Client: The target is a peptidase inhibitor of family I36: MRKMFSAAAAFATAATAVVAMSGAAQAAPADDSWDGCPYGAVCIYGQGVVPANNPHPTDVYYSYGAHNLSNQVGNHWVLNNQYGGASMSLCKGYNGTDCGTPIAQGYGVNADLTPINSITLNRP

The starting design is a 68-residue minibinder: DLKELDKKLVKKAKEALKKLDKAKTKEEKIKIGDEFLDYLDVNAGNTSDMSEEFHELAPKIPKEVYEQ

This is the structural model for those sequences.
């Protein structure tokens, strides 16, 4: 259902991200967990970590709004397991400023977080 | 210290779930869910260090809002 079932574009994006890293992106007993990212959360994984192989995010954010980051250098997977049409953005500034294109729920990106100083969890 | 925060967040999640059981409209459920997230925003941010119990409860709140 998640990225593998819901939409062709989402499937391609999720398959690319997950297939490039290996595993399945399946929900946990609440059956909506995604490689250790709880349903409703945006999760960041350690530098160079493949979520399917090491399902232990270092950051788990549920609440809307800005979250400042620290010590995020190099490439990290960011999984958006939000709901309800929500999205998230990677922002070069602190406090949710200078943000890139929103990343929709059910999608993940492997991004260089070196220039990123905050993320926003955007209301639907 | 983290134990006290975790207890507060778990309690808040349980209270939200009880309110959701009593809610009559989707708008009321959305409000309850948003109040829970506002509480998290004020009292936490990164929840990676919260207990397994918290992470089992927190996802149930949006499920009650959107799957009901």
């Amino acid at each position: 259902m998640r990225k593998m079932f819901s939409a062709a574009a989402a499937f391609a994006t999720a398959a690319t991200a997950v297939v490039a890293m290996s595993g399945a992106a399946q929900a946990a007993p609440a059956d909506d967990s995604w490689d250790g990212c709880p349903y409703g959360a945006v999760c960041i994984y350690g530098q160079g970590v493949v979520p399917a192989n090491n399902p232990h995010p270092t950051d788990v954010y549920y609440s809307y709004g800005a979250h400042n980051l620290s010590n995020q250098v190099g490439n990290h997977w960011v999984l958006n397991n939000q709901y309800g049409g929500a999205s998230m953005s990677l922002c070069k500034g602190y406090n949710g400023t200078d943000c890139g294109t929103p990343i929709a729920q059910g999608y993940g990106v492997n991004a260089d977080l070196t220039p990123i100083n905050s993320i926003t969890l955007n209301r639907p | 210290d983290l134990k006290e925060l975790d207890k507060k967040l778990v309690k808040k999640a349980k209270e939200a779930l009880k309110k959701l059981d009593k809610a009559k409209t989707k708008e009321e459920k959305i409000k309850i869910g948003d109040e829970f997230l506002d509480y998290l925003d004020v009292n936490a941010g990164n929840t990676s260090d919260m207990s397994e119990e918290f992470h089992e409860l927190a996802p149930k709140i949006p499920k009650e809002v959107y799957e009901q």

Where do they meet?

Consultant: The binder's second and third helices surround the target's Y62 and reach nearby loop residues, including D32, Y39, Y83 and R123. The loop between those helices lies along the target's strand from T58 to Y61. Every structure and outcome here is a computed prediction, with no assay behind it.

Client: What does the first step, N46K+S48W, do?

Consultant: Computed binding goes down sharply. N46 hydrogen-bonds to the target's D59 and the backbone of T58 and V60, whereas K46 finds no stable partner. W48 trades serine's bond to the target's T58 backbone for contact with H56 and P57. The binder shifts and its T47 loses its bonds to the strand, suggesting that these small polar residues position the loop.

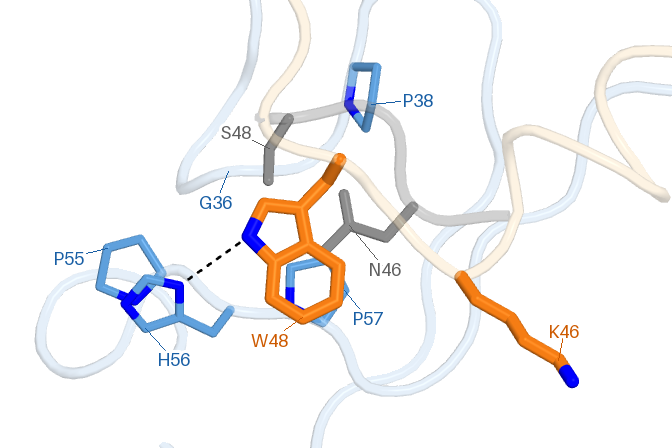
S48W and N46K near target P55, H56 and P57, with the old binder laid onto the new pose, old side chains gray, new ones orange and target residues blue. Only one of the repeated predictions is pictured each time, with dashes for its possible hydrogen bonds; the discussion ignores those that don't recur across predictions.

Client: And L40Y+E67D?

Consultant: It scores far below the start. L40 originally rests against the target's Y62, and E67 sits near the like-charged target D32. The model cannot place the variant reliably, so there are no new contacts to interpret.

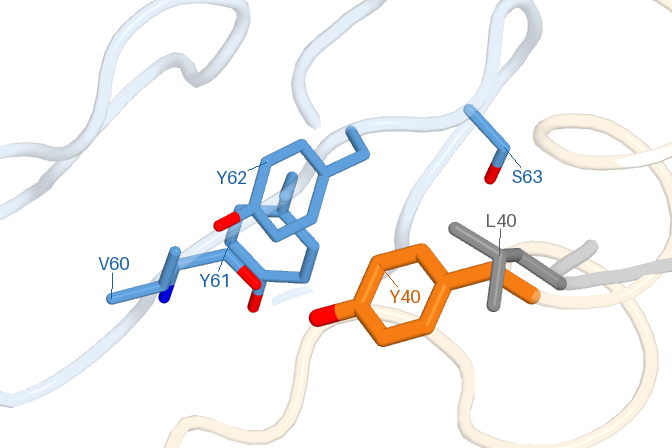
L40Y laid onto the earlier pose, beside target Y61, Y62 and S63.

Client: What about A58L alone?

Consultant: That is a large predicted loss. Both side chains touch the target's Y62, but the binder's K63 and Y66 lose packing against target D32 and G84. The bulkier leucine may nudge the third helix out of place.

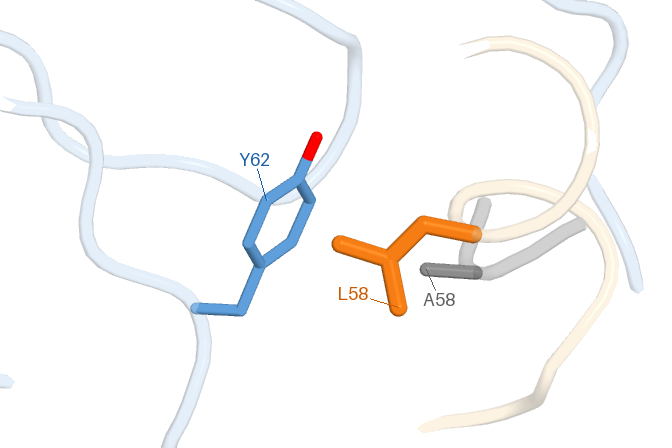
A58L beside target Y62.

Client: How does D38N+S48E fare?

Consultant: It comes out behind in the prediction. Neutral N38 gives up the salt bridge to the target's R123. E48 still lies along the target strand but lacks serine's hydrogen bond to the T58 backbone. Either missing interaction could account for the drop.

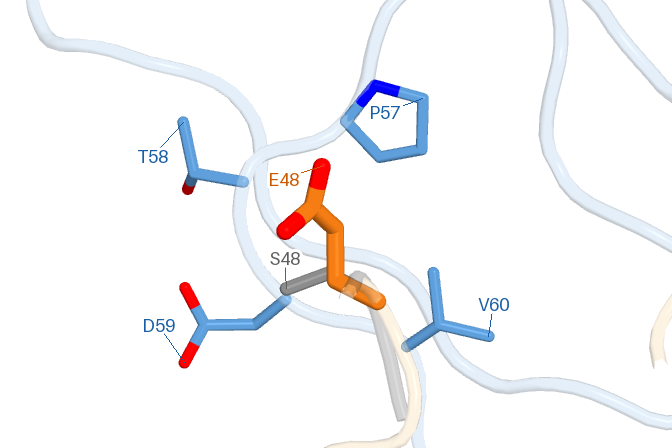
S48E beside target P57, T58, D59 and V60.

Client: What happens with L40Y+N46I?

Consultant: The design is much less likely to bind, by the model, and has no dependable placement. Isoleucine cannot make asparagine's side-chain hydrogen bonds to the target strand, and tyrosine may crowd the target's Y62, but their effects cannot be separated.

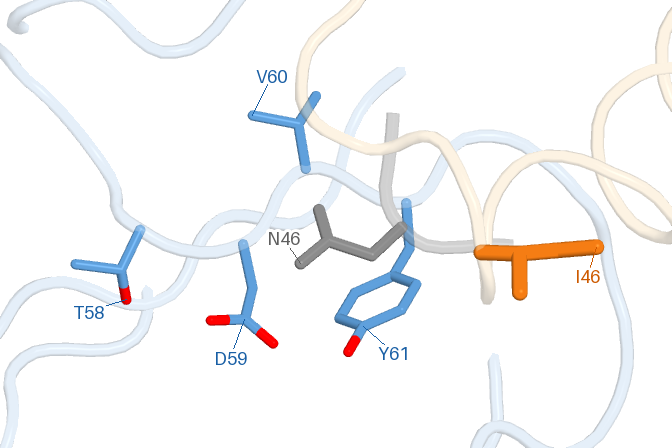
N46I laid onto the earlier pose, along target T58 to Y61.

Client: And L37I+A58Y?

Consultant: Computed binding falls steeply, and the pose is uncertain. L37 lies across the target's Y62, S63 and Y64, while A58 also meets Y62. Branching nearer the backbone at one position, or a large ring at the other, may spoil that fit.

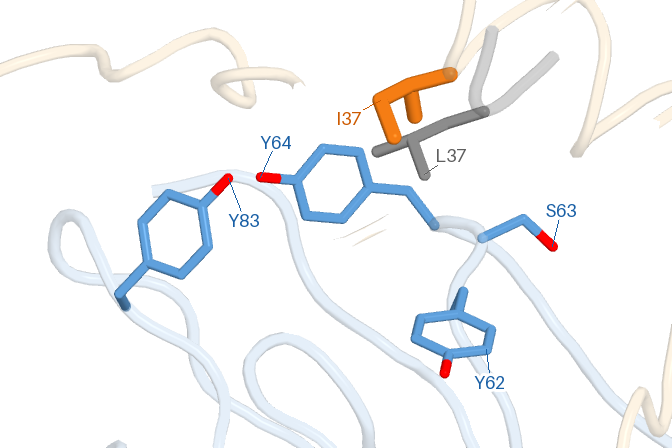
L37I with target Y62, S63, Y64 and Y83.

Client: What does L40A do?

Consultant: It scores far below the start, with no trustworthy pose. Alanine is probably too short to replace leucine's hydrophobic contact with the target's Y62.

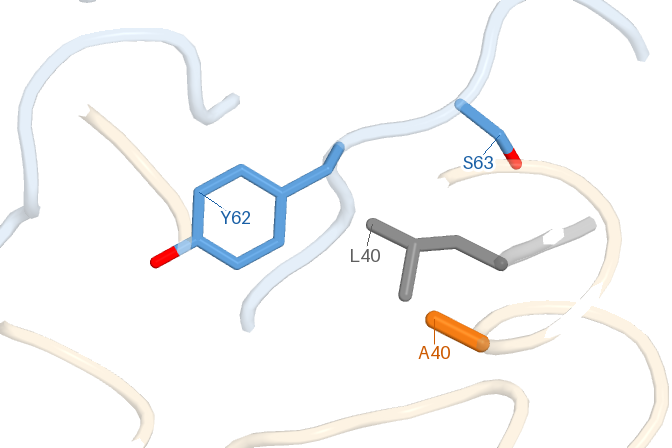
L40A beside target Y62 and S63.

Client: How about T47V+P59R?

Consultant: The predicted loss is large. V47 keeps the backbone-to-backbone bond with the target's V60 but lacks the hydroxyl for threonine's additional bond there. R59 touches the target's Y39, as proline does, and the binder's F54 loses contact with target Y62. The missing hydroxyl is a plausible cause, though it is not isolated.

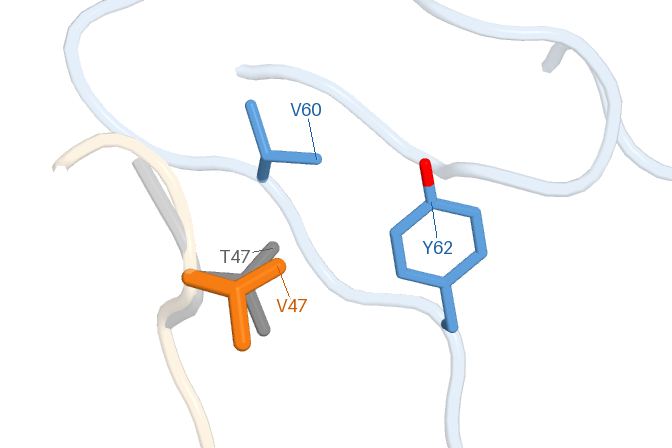
T47V beside target V60 and Y62.

Client: And L40M?

Consultant: It comes out far behind in the prediction. Methionine meets the target's Y62 just as leucine does, so the contacts do not explain this. Leucine's branched, less flexible shape may matter.

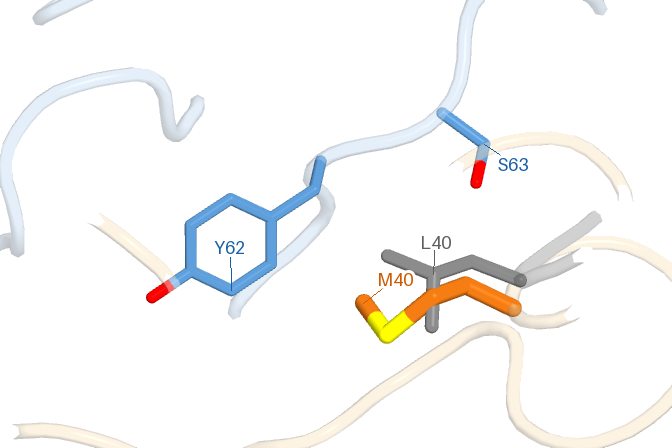
L40M beside target Y62 and S63.

Client: What comes of D41E+N46H?

Consultant: Computed binding drops a long way, leaving no reliable pose. D41 hydrogen-bonds to the target's S63, and N46 to the target strand. Such bonds depend on reach and angle, which a longer acid or a ring could upset.

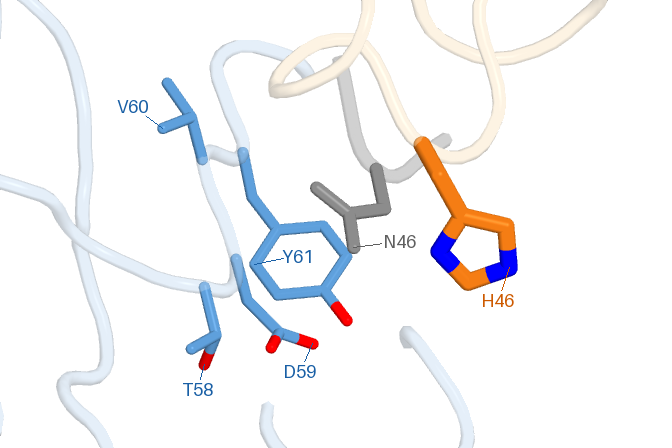
N46H laid onto the earlier pose, along target T58 to Y61.

Client: How about P59R+P62N?

Consultant: This is a predicted gain, and it replaces the start as the current lead. R59 keeps the contact with target Y39. N62 gives up proline's contact with that ring but adds a hydrogen bond to target Y83. Elsewhere, the binder's E67 bonds to target Y39, its L37 backbone bonds to target S63, and its Y66 moves from target G84 to Y64. Replacing two helical prolines may let the third helix settle better, but neither swap earns the credit alone.

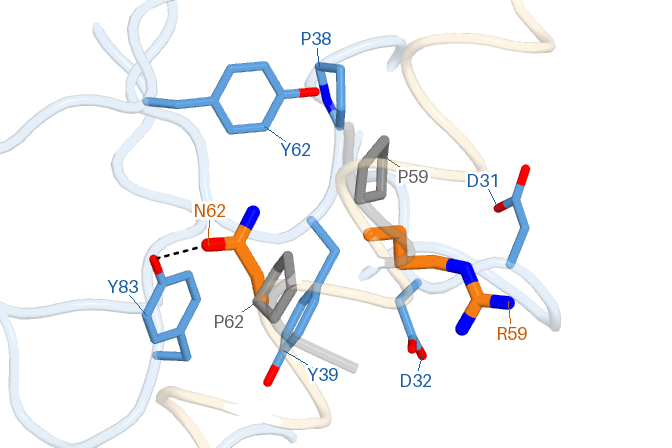
P59R and P62N with target D31, D32, Y39, Y62 and Y83.

Client: What does G45V+Y66I do on that background?

Consultant: It scores far below the current lead and cannot be placed with confidence. G45 only grazes the target's V60 and Y61, but glycine may permit a loop shape that valine resists. Isoleucine also removes the ring lying against target Y64 and Y83.

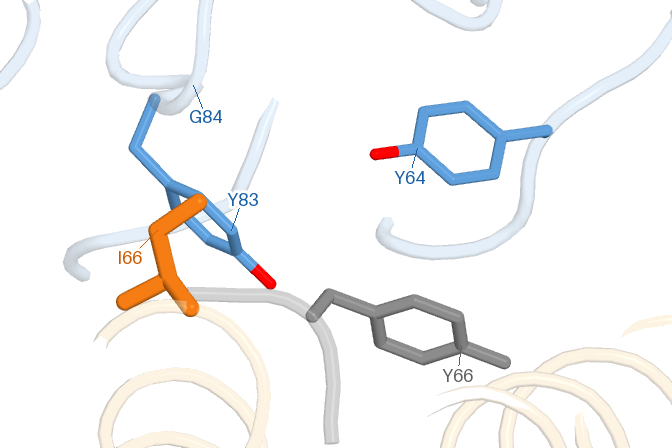
Y66I with target Y64, Y83 and G84.

Client: And S48I alone?

Consultant: Binding is much less likely, by the model. Isoleucine touches the target's P57, T58 and V60, but serine's hydrogen bond to the T58 backbone is gone. Hydrophobic contact seems a poor substitute for a polar partner on this strand.

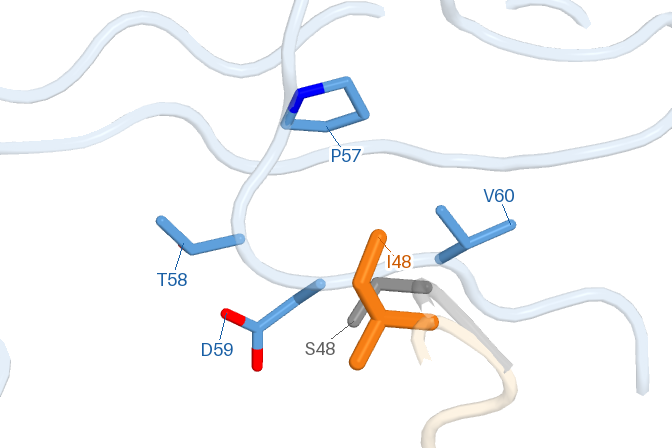
S48I beside target P57, T58, D59 and V60.

Client: What about D6N?

Consultant: Computed binding goes up, and the swap joins the current lead. Position 6 is in the binder's first helix, and neither residue holds a contact with the target, so the interface does not explain the gain.

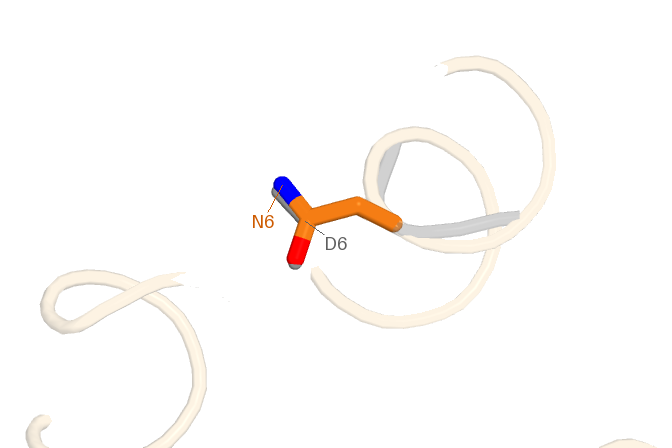
D6N with the old binder laid onto the new pose and no target residue near enough to draw.

Client: And K26P+N62M?

Consultant: The pair comes out ahead in the prediction, and both swaps are carried forward. Going into this step, N62 is modelled against target Y39 rather than Y83. M62 reaches the target's Y39, G40 and Y62, and the binder's R59 gains contact with target D31. A flexible hydrophobic chain plausibly suits the space by those tyrosines. Position 26, in the binder's second helix, has no steady target contact either way, yet may contribute.

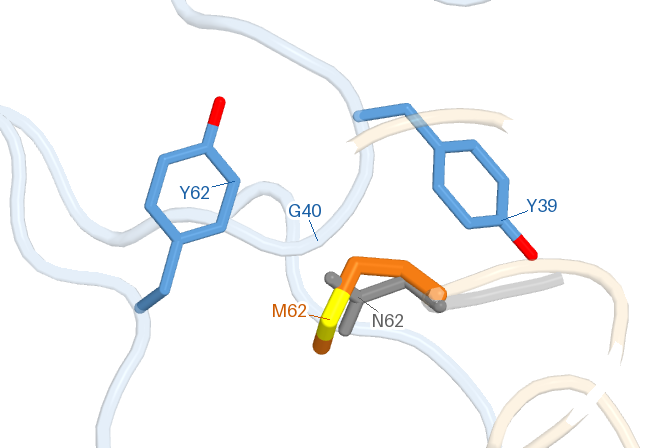
N62M with target Y39, G40 and Y62.

Client: What does L37A do?

Consultant: It brings a large predicted loss. Alanine still touches the target's Y62 and S63 but loses Y64 and the backbone bond to S63. The binder's N46 also loses its bond to target T58, suggesting that leucine's bulk helps seat the neighbouring loop.

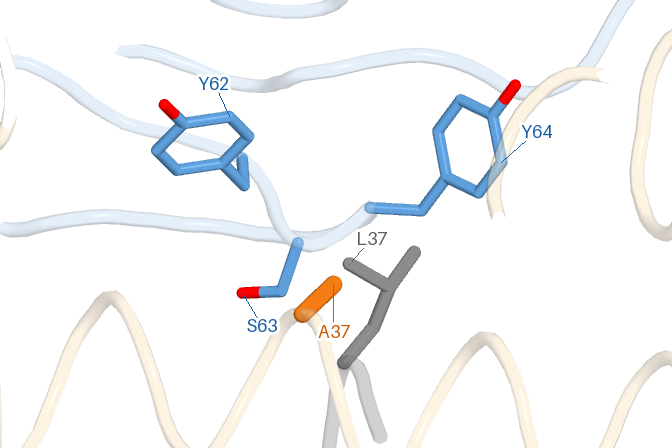
L37A beside target Y62, S63 and Y64.

Client: How does G45M+K63Y fare?

Consultant: It scores far below the current lead. M45, like glycine, only brushes the target. Y63 touches target A30 and D31 but forfeits lysine's salt bridge to D32 and contact with Y39. Losing a positive charge beside this acidic loop may be part of the cost.

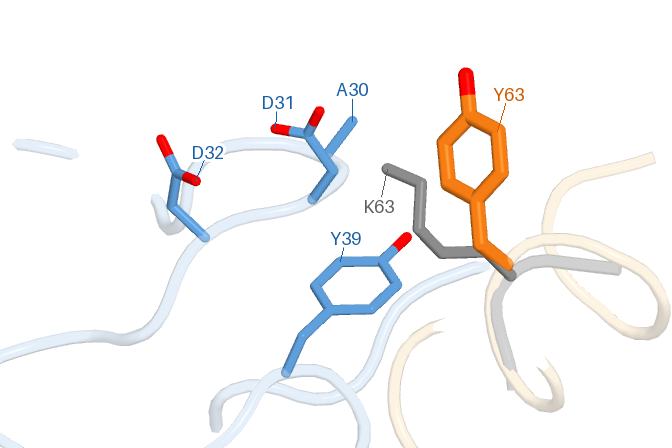
K63Y with target A30, D31, D32 and Y39.

Client: And D34A+F54Y?

Consultant: Computed binding goes down heavily, with no credible pose. Alanine cannot keep D34's salt bridge to target R123. F54 only skims target Y62, so an added hydroxyl might instead disturb the binder's own packing.

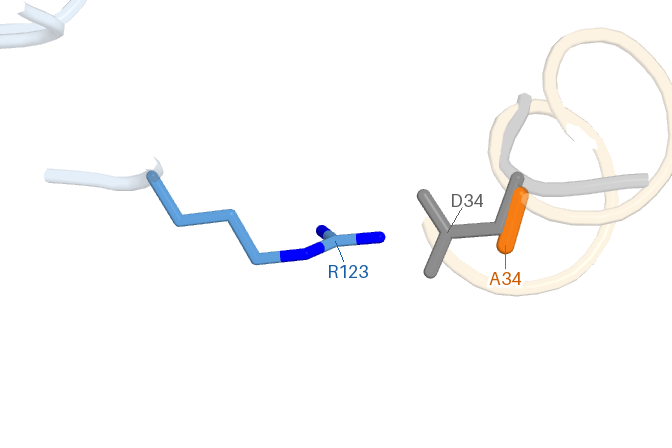
D34A laid onto the earlier pose, beside target R123.

Client: What about N46D+K63L?

Consultant: It falls far behind in the prediction. D46 keeps a bond to the target's V60 backbone, but loses the one to T58 and puts a negative charge beside target D59. L63 retains contact with target Y39 without the salt bridge to D32. Both charge changes look unfavourable.

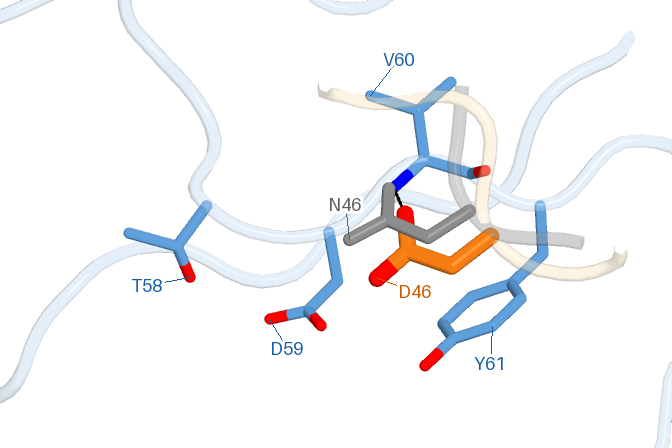
N46D along target T58, D59, V60 and Y61.

Client: Which design is best overall?

Consultant: The one carrying D6N+K26P+P59R+P62M, which scores far above the start and has a confidently predicted interface: DLKELNKKLVKKAKEALKKLDKAKTPEEKIKIGDEFLDYLDVNAGNTSDMSEEFHELARKIMKEVYEQ

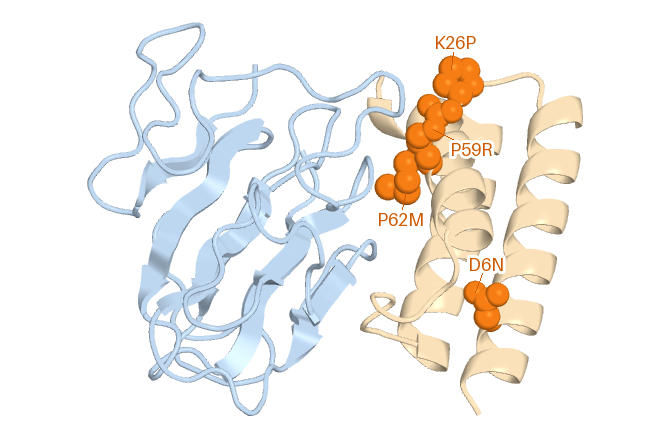
The whole final complex, with the target pale blue, the binder pale orange and side chains that differ from the start as orange spheres.

Client: So what does this target want from a binder?

Consultant: The predictions favor a close fit around the target's Y62, supplied by the binder's leucines at 37 and 40, a small alanine at 58 and a hydrogen-bonding H55, which is never varied. Along the target strand, they favor the small, neutral polar side chains of binder N46, T47 and S48, which bond to its backbone.

They also favor complementary charges, with the binder's D34 facing target R123 and its K63 facing target D32, though that evidence comes from paired swaps. The same caution applies near target Y39, where the preferred binder has arginine at 59 and methionine at 62 in place of prolines.

The changes to avoid, by the model, are shrinking or reshaping the two leucines, adding bulk at binder position 58, removing the salt bridges, placing an acid beside target D59, and trading the binder loop's hydrogen bonds for larger or greasier side chains.